# Editing a helical minibinder against a COQ10 START domain protein

The starting design was a 79-residue minibinder that laid two helices against a largely hydrophobic patch of its target, a coenzyme Q-binding protein COQ10 START domain-containing protein.

Starting design: VEEEEEEEEEEREEEREYFVEMFVMLVQMLIMMLIAILEARRRSDDDDDEEADELIEFVLRAFVKALRELLREMMRMMR

Target: MAKHTLTSTQLIHAEIEEIWQFFSSPRNLATITPPYMNFRITSQYDTSKGLYEGQIITYKVSPLLKLPLGWVTEITKVVRHKQFVDEQRKGPYKLWHHEHVFKQQDDGVLMTDTVTYELPFGVLGELAHAIFVKKQLQGIFDYRTIKIEELFNNRKN

This is the structural model for those sequences.
């Protein structure tokens, strides 16, 4: 089946520790996800541990027509201040692998999101991807980019 | 013993939720594709009507195939 890749890169004008702390808390994902998704963390998580390999995070999300789906992800790789990966264990995709890479630069941190994904249902899933899913995902990450810009680059003075 | 029974019931509940969620997703995908095809058809007048009808038929055939596969998977898990 066809695997698809979506990449989004953004320069964030903040220190790596602040950015890492933001992305290390699963509850902060809701603030950068479009409201129509009704994204809600349903798992307990221990903020004292931070982000760690093997961490299971569960959500409810409504990607289409306000109907909630359960989504279970596992954090499969953590390199502090440089990288973490989450992978779907249960959810709407056949494959979902989301790599977060952070590179320090002179004027901030360059964050790169790389999502490798595959839709379920064989040919039907590939049709759905071509017809609407690819555009929907692009919109979700466009929203994420805008919100991160607001949070870190367009702060009130 | 009691813990094993609770774990087995939780697994069965998770399986039922999974199949319900996958069925709902399957129907939503069909609806979204049909909406998108019909919207594109409305914006174009010419041979797009035949192309839209062929695409709808192809989507419906793919839907039936996906639905049968989901039902087979459900039947295996219910054993």
């Amino acid at each position: 089946m066809a695997k698809h890749t979506l990449t989004s890169t953004q320069l964030i004008h903040a220190e790596i520790e602040e950015i890492w702390q933001f992305f290390s808390s699963p509850r902060n994902l809701a603030t950068i996800t479009p409201p129509y998704m009704n994204f809600r963390i349903t798992s307990q998580y221990d903020t004292s541990k931070g982000l760690y390999e093997g961490q299971i995070i569960t959500y409810k999300v409504s990607p289409l027509l306000k109907l909630p789906l359960g989504w279970v992800t596992e954090i499969t790789k953590v390199v502090r201040h440089k990288q973490f990966v989450d992978e779907q264990r249960k959810g709407p995709y056949k494959l979902w692998h989301h790599e977060h890479v952070f590179k320090q630069q002179d004027d901030g941190v360059l964050m790169t999101d790389t999502v490798t994904y595959e839709l379920p249902f064989g040919v039907l899933g590939e049709l759905a991807h071509a017809i609407f899913v690819k555009k929907q995902l692009q919109g979700i990450f466009d929203y994420r980019t805008i919100k991160i810009e607001e949070l870190f680059n367009n702060r009130k003075n | 013993v009691e813990e094993e029974e609770e774990e087995e019931e939780e697994e069965r509940e998770e399986e039922r939720e999974y199949f319900v969620e996958m069925f709902v997703m399957l129907v939503q995908m069909l609806i979204m594709m049909l909406i998108a095809i019909l919207e594109a058809r409305r914006r174009s007048d010419d041979d797009d009507d035949e192309e839209a009808d062929e695409l709808i038929e192809f989507v419906l055939r793919a839907f039936v195939k996906a639905l049968r596969e989901l039902l087979r998977e459900m039947m295996r898990m219910m054993r």

The binder's first helix made most of the interface, running from a salt bridge with target Lys60, past the loops bearing target Leu64 and Phe121, to target Ile131. Its second helix covered target Val123, Leu124 and Leu127. All structures and binding outcomes described here were computed rather than measured. Each variant was compared with the best design up to that point, the parent sequence.

1. Our calculations indicated that E11R/Q28L was about neutral toward complex formation. Both sites lay in the first helix, where position 11 made no lasting contact with either charge. Binder Gln28 had rested against target Leu64, Leu65 and Leu67; leucine suited that greasy loop but let go of Leu65, which binder Met32 picked up. The parent sequence stayed.

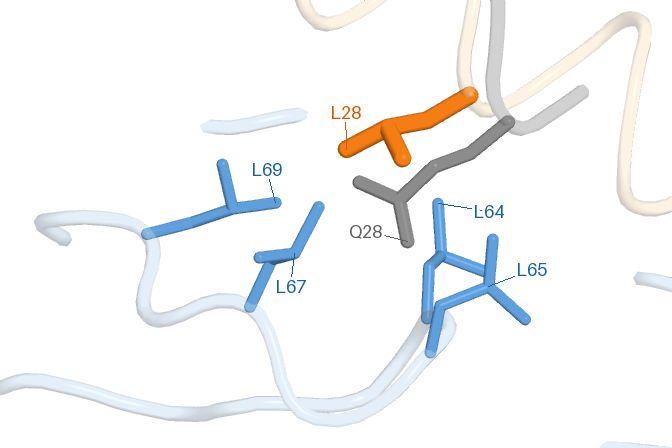
Q28L beside target Leu64, Leu65, Leu67 and Leu69, with the old side chain gray, the new one orange and target residues blue. Throughout, dashed lines are the polar contacts of just the one model drawn; the text counts only contacts that most of the models share.

2. The variant E14M/Q28L/F63S/A66W was classified computationally as strongly affinity-reducing, with no reliable bound arrangement. In the second helix, binder Phe63 and Ala66 had both touched target Leu124. Serine would remove hydrophobic cover there and tryptophan might crowd it, though neither effect could be separated from the first-helix edits.

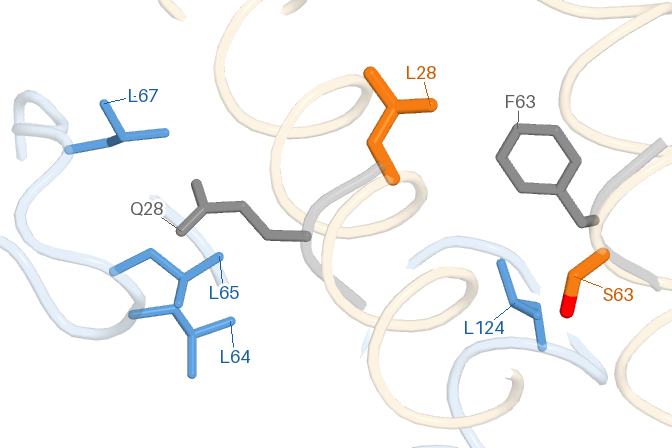
Q28L and F63S laid onto the earlier design's pose, near target Leu64, Leu65, Leu67 and Leu124.

3. My guess from the modelling was that V24R/F58L/A62V/A66L left binding about unchanged. Binder Arg24 gave up target Leu67, and binder Leu58 kept target Leu127 but lost Val123. Binder Val62 and Leu66 retained the alanines' partners, suggesting room for somewhat larger hydrophobic groups beside target Leu124. None of these edits was kept.

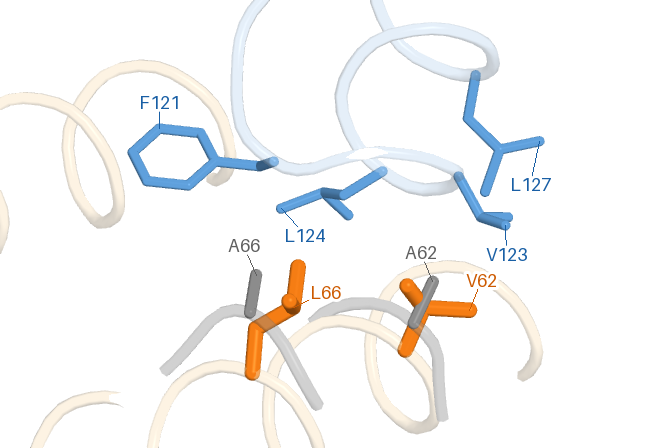
A62V and A66L with target Phe121, Val123, Leu124 and Leu127.

4. With E21L/A62D in place, predicted engagement was far worse than for the parent sequence, and the binder could not be placed with confidence. Binder Glu21 had paired with target Lys60 and hydrogen-bonded to the backbone of target Gly70; a leucine side chain can do neither. Binder Asp62 would also press a charge against target Val123 and Leu124. Either could have been costly.

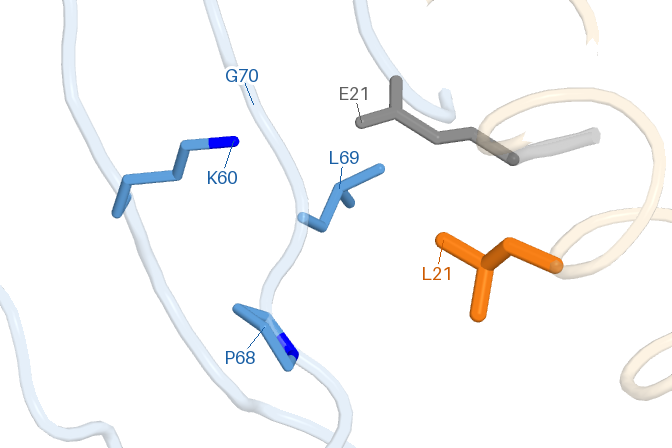
E21L with target Lys60, Pro68, Leu69 and Gly70.

5. Variant M22T/I37F/F58V/A66L showed a large loss in predicted affinity, and no dependable complex emerged. Binder Met22 had leaned on target Phe121, binder Ile37 on target Ile131, and binder Phe58 on target Val123 and Leu127. Threonine and valine are shorter, beta-branched and less comfortable in helices, so reach or helix stability may have suffered, as might the fit of the bulkier Phe37.

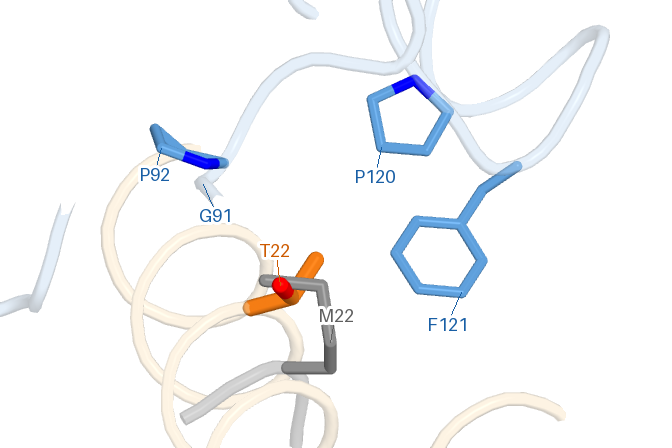
M22T near target Gly91, Pro92, Pro120 and Phe121.

6. Our calculations indicated that M33L/D45G favored complex formation, and this became the parent sequence. In the first helix, binder Leu33 kept methionine's contacts with target Leu124, Leu127, Ile131 and Phe132, but not Ala128. Binder Ala66 lost target Leu124, and loop position 45 made no lasting contact before or after. The contacts did not explain the gain; leucine's lower flexibility or glycine's freedom in a turn might have contributed.

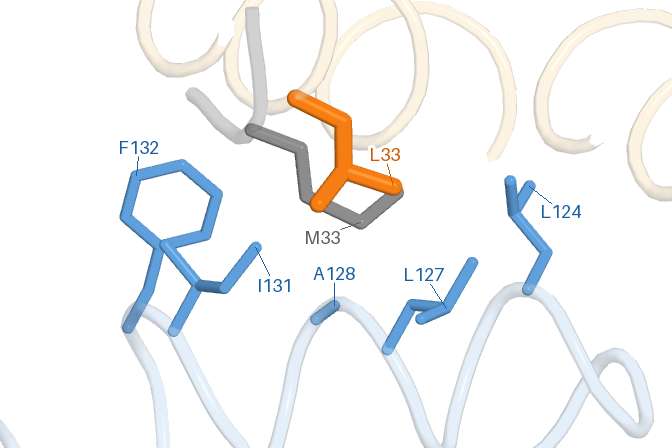
M33L among target Leu124, Leu127, Ala128, Ile131 and Phe132.

7. For M22N/M25V, the predicted classification was affinity-reducing. Both binder methionines had covered target Pro120 and Phe121. Asn22 only grazed Phe121, while Val25 lost Pro120 and reached target Leu69. Binder Glu21 also lost its salt bridge to target Lys60. Despite some new contacts elsewhere, long nonpolar side chains seemed the better match for this loop.

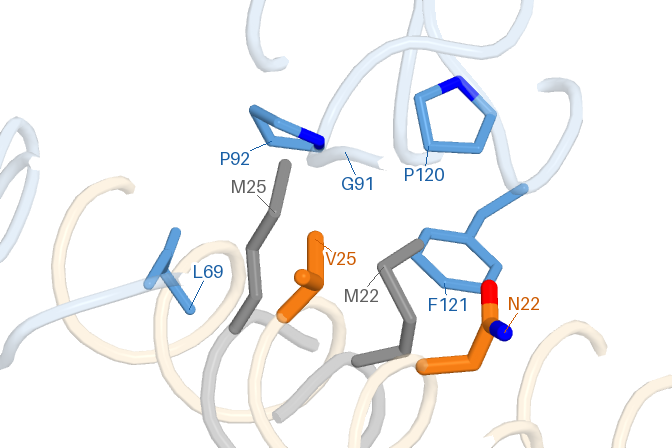
M25V and M22N with target Leu69, Pro92, Pro120 and Phe121.

8. My reading of the prediction was that L26M/M29F/A40M/F58L strengthened binding, and all four edits entered the parent sequence. Binder Met29 had touched target Phe121 and Ala128; Phe29 kept those and added Leu119, Leu124, Gly125, Phe132 and Val133. Binder Met26 stayed on target Phe121, Met40 made no lasting contact, and Leu58 held target Leu127 but not Val123. Elsewhere, binder Glu15 gained a salt bridge to target Lys90, and binder Gln28 a hydrogen bond to the backbone of target Leu64. A ring filling a hydrophobic hollow was the likeliest explanation, although M29F was never tested alone.

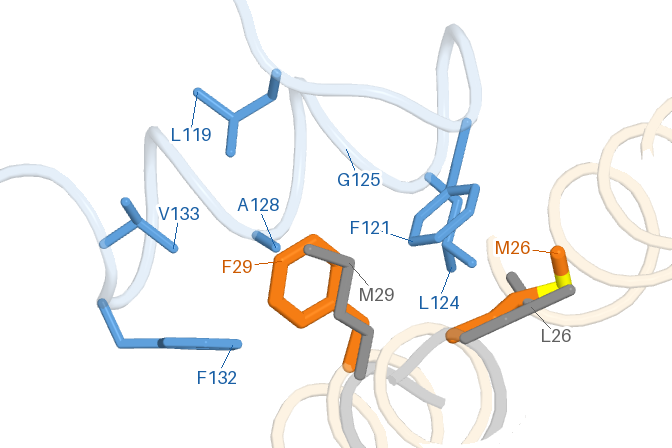
M29F and L26M with target Leu119, Phe121, Leu124, Gly125, Ala128, Phe132 and Val133.

9. With F29N/A36G in place, the target was predicted to be engaged far less well. Of the ring's partners, binder Asn29 retained only target Ala128, and the newly gained salt bridge and hydrogen bond disappeared. Binder Gly36 lost alanine's faint touch on target Ile131. A small polar group probably left the hollow unfilled, and glycine may have loosened the helix.

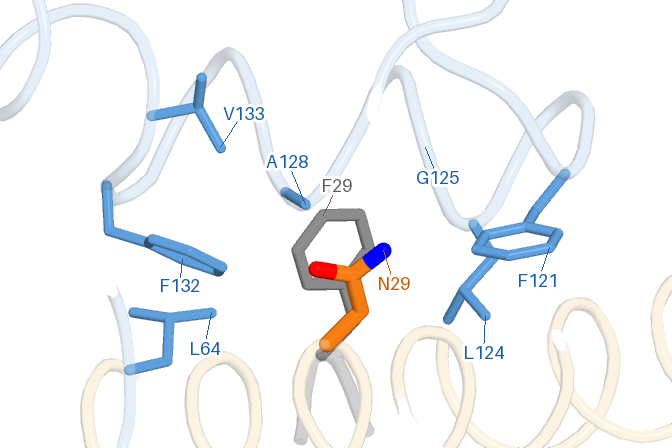
F29N with target Phe121, Leu124, Ala128, Phe132 and Val133.

10. Variant Y18H/V59I showed essentially no change in computed affinity and was not retained. Binder His18 lay against target Lys90 as tyrosine had, adding Gly91. In the second helix, Ile59 brushed target Leu124 and Leu127 as lightly as valine. One ring for another and one branched hydrophobe for another apparently preserved the fit.

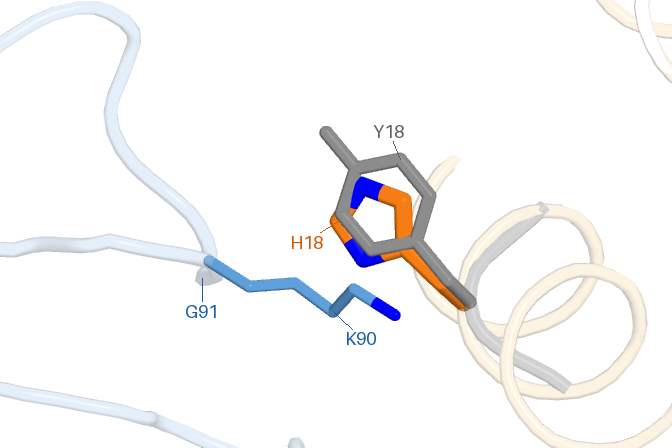
Y18H beside target Lys90 and Gly91.

11. Our calculations indicated that E15Y/M26I/Q28F/V59N strongly disfavored complex formation, leaving no trustworthy structure. The edits removed the binder charge that paired with target Lys90 and the amide that bonded to target Leu64. They also put a branched residue against target Phe121 and a polar one near target Leu124 and Leu127. No single cause could be identified.

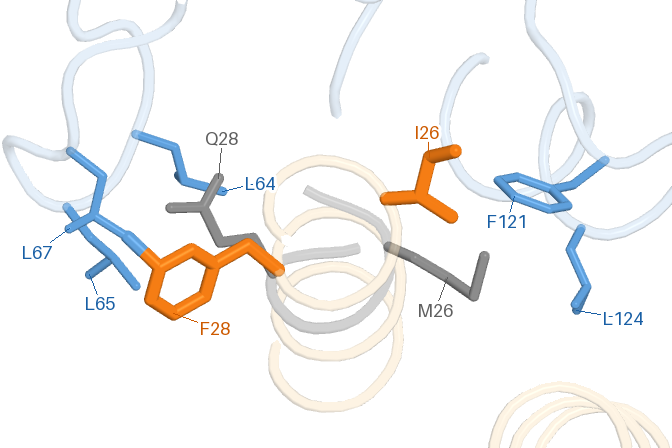
Q28F and M26I with target Leu64, Leu65, Leu67, Phe121 and Leu124.

12. The prediction classified A62K/F63Y as strongly affinity-reducing, with the binder's placement uncertain. Binder Ala62 had sat against target Val123 and Leu124, and binder Phe63 against Leu124. Lysine and tyrosine brought a charge and a hydroxyl to that oily surface. Together with variant 4, this suggested that position 62 disliked either charge, though both variants carried another edit.

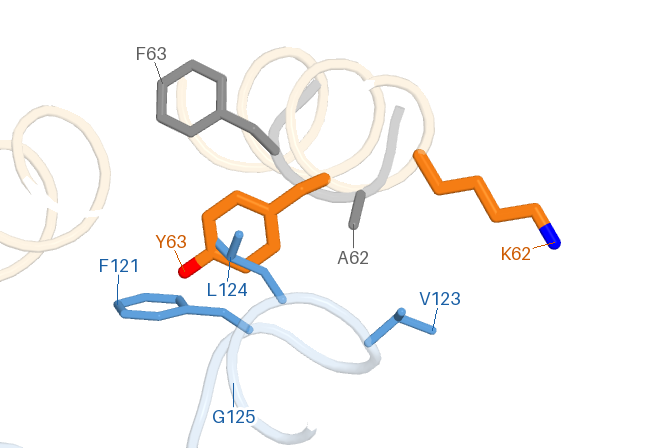
A62K and F63Y laid onto the earlier design's pose, beside target Phe121, Val123, Leu124 and Gly125.

13. My guess from the calculations was that E14D/I35Q left binding much as it was. Binder position 14 only skimmed target Lys90 with either acid, and position 35 had no persistent partner. The salt bridge from binder Glu15 to target Lys90 vanished without evident cost, as exposed ion pairs often can. The parent sequence stayed.

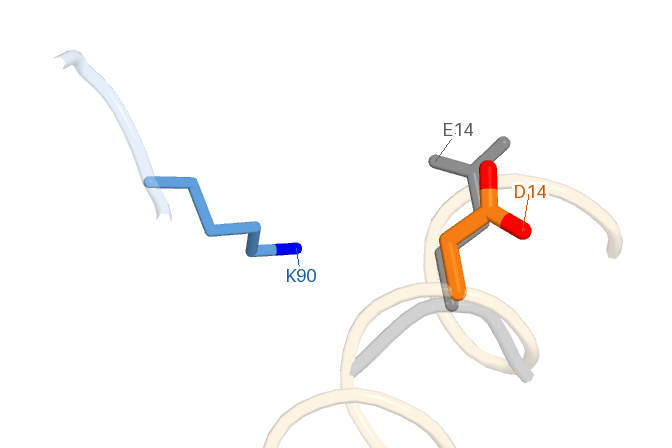
E14D near target Lys90.

14. With E14W/E15W/Q28R/V59D in place, modelled engagement was far worse, and no convincing complex formed. Bulky tryptophans replaced the binder's acids near target Lys90, arginine faced target Leu64 and Leu65, and aspartate lay near target Leu124 and Leu127. As in variant 11, a polar residue at binder position 59 might have disturbed hydrophobic packing, but the other edits were suspects too.

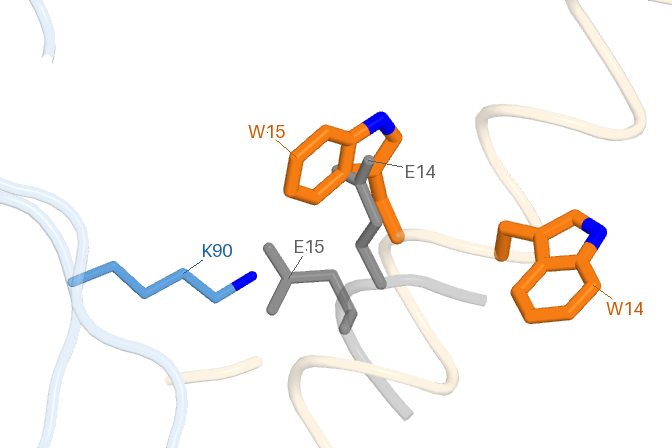
E14W and E15W laid onto the earlier design's pose, near target Lys90.

15. Variant V24A/Q28L gave no appreciable change in predicted affinity and was not carried forward. Binder Ala24 still reached target Leu67. Binder Leu28 gave up the hydrogen bond to target Leu64 but touched Leu64, Leu65 and now Leu67, so nonpolar contact may have compensated. The salt bridge from binder Glu15 again dropped out.

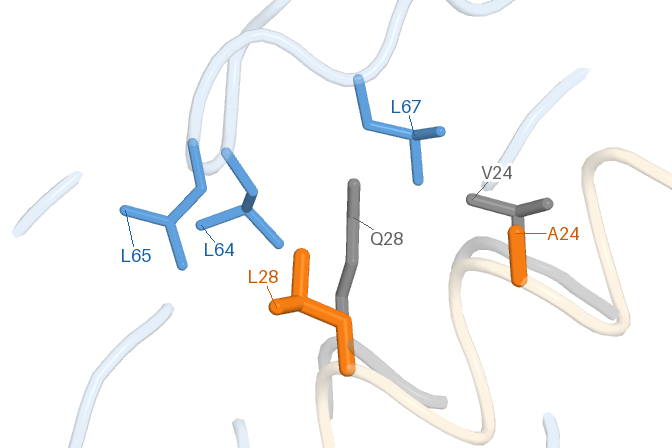
Q28L and V24A with target Leu64, Leu65 and Leu67.

16. Our calculations indicated that M22Q/M25T disfavored complex formation. Both new binder residues kept target Phe121 but lost Pro120, and Thr25 also lost target Pro92. The binder's salt bridges to target Lys60 and Lys90 went as well. This echoed variant 7, suggesting that the methionine pair both covered the prolines and helped seat the first helix.

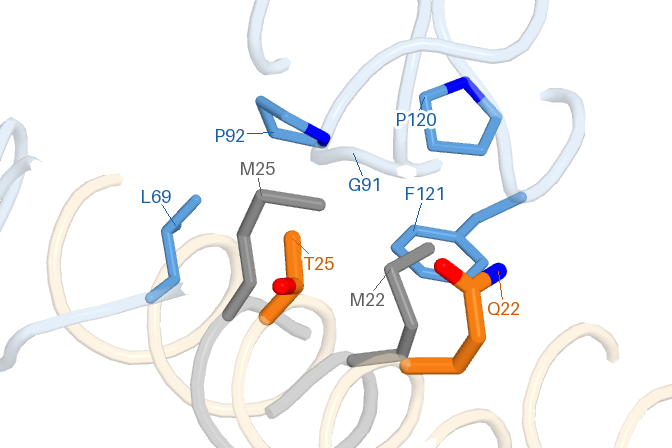
M25T and M22Q with target Leu69, Pro92, Pro120 and Phe121.

17. For Y18I/E21D/Q28M/F29I, the computed classification was strongly affinity-reducing. Binder Ile18 stayed on target Lys90, and Met28 lay along the target's leucine-rich loop. But binder Asp21, one carbon shorter than glutamate, lost target Lys60, Leu69 and Gly70, while Ile29 kept only target Phe121 and Leu124. Preserving charge or hydrophobicity seemed insufficient without reach and shape.

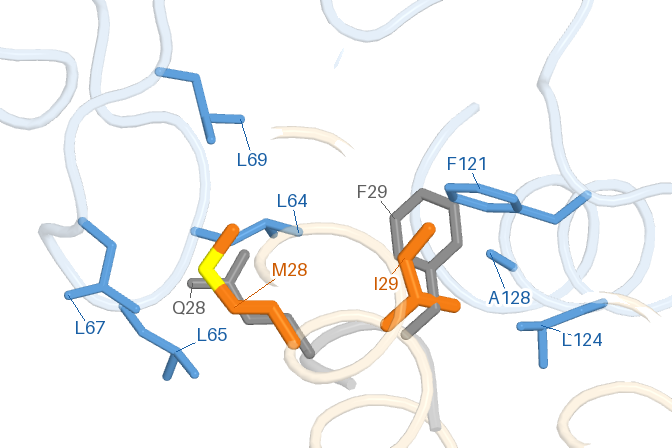
F29I and Q28M with target Leu64, Leu67, Leu69, Phe121, Leu124 and Ala128.

18. My expectation from the modelling was that E15L/Y18F/Q28L/E50P left binding about the same, and the parent sequence stayed. Binder Leu15 could not pair with target Lys90, but Phe18 still lay on that lysine and added target Gly91. Binder Leu28 traded its hydrogen bond and target Leu65 for Leu67. Pro50, off the interface in the second helix, was apparently tolerated despite proline's tendency to break helices.

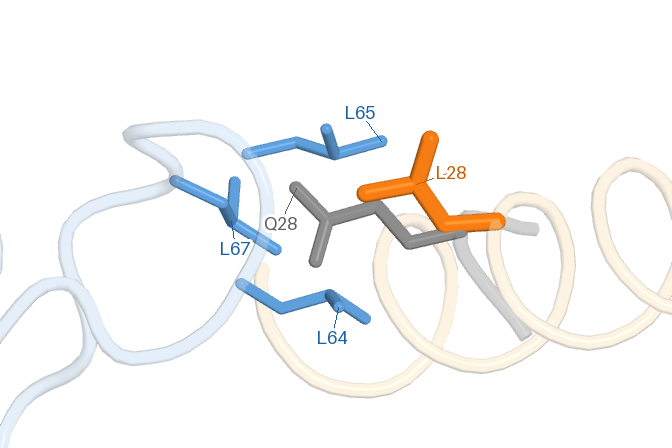
Q28L beside target Leu64, Leu65 and Leu67.

19. With M26A/F63M in place, predicted engagement fell far below that of the parent sequence, with no well-defined bound position. Binder Met26 had touched target Phe121, and binder Phe63 target Leu124. Both replacements remained nonpolar, so lost bulk or shape, at the interface or between the helices, was a plausible cause.

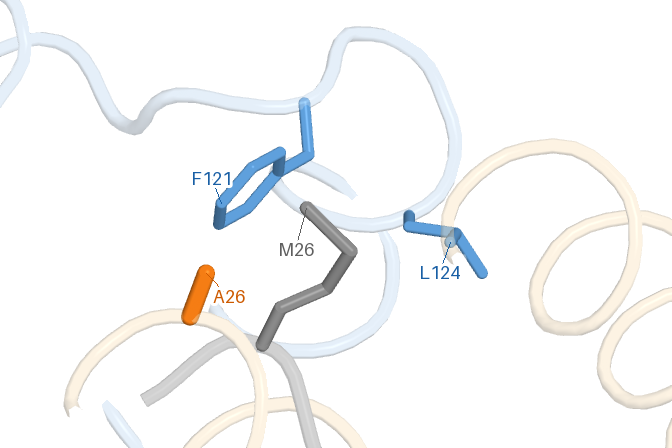
M26A near target Phe121 and Leu124.

The best design overall was variant 8, which carried L26M/M29F/M33L/A40M/D45G/F58L relative to the start. It was predicted to bind far better than the starting design, with a confidently modelled interface.

Final design: VEEEEEEEEEEREEEREYFVEMFVMMVQFLIMLLIAILEMRRRSGDDDDEEADELIELVLRAFVKALRELLREMMRMMR

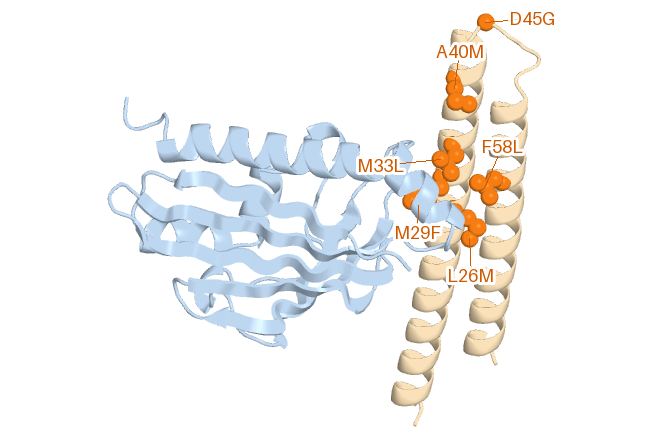
The whole final complex, with the target pale blue, the binder pale orange and side chains that differ from the start as orange spheres.

What the predictions favored was a hydrophobic face fitted to the target from Leu119 to Val133. At its center they preferred phenylalanine at binder position 29, with leucine at 33 against target Leu127, Ile131 and Phe132. They favored long nonpolar side chains at binder positions 22, 25 and 26, around target Phe121 and the nearby prolines. On the second helix, they favored a small nonpolar residue at 62 and phenylalanine at 63, over target Leu124. The polar anchor they favored was binder Glu21, long enough to reach target Lys60 and the Gly70 backbone.

The edges were more forgiving: binder position 18 accepted other rings, 24 accepted alanine, 28 accepted leucine, and the salt bridge to target Lys90 appeared dispensable. Since edits always came in groups, these preferences remained inferences. With that caution, the predictions argued against charge at binder position 62, polar residues at 59, shortening Glu21 or removing its charge, trimming the methionine cluster, and giving up phenylalanine at 29 or 63.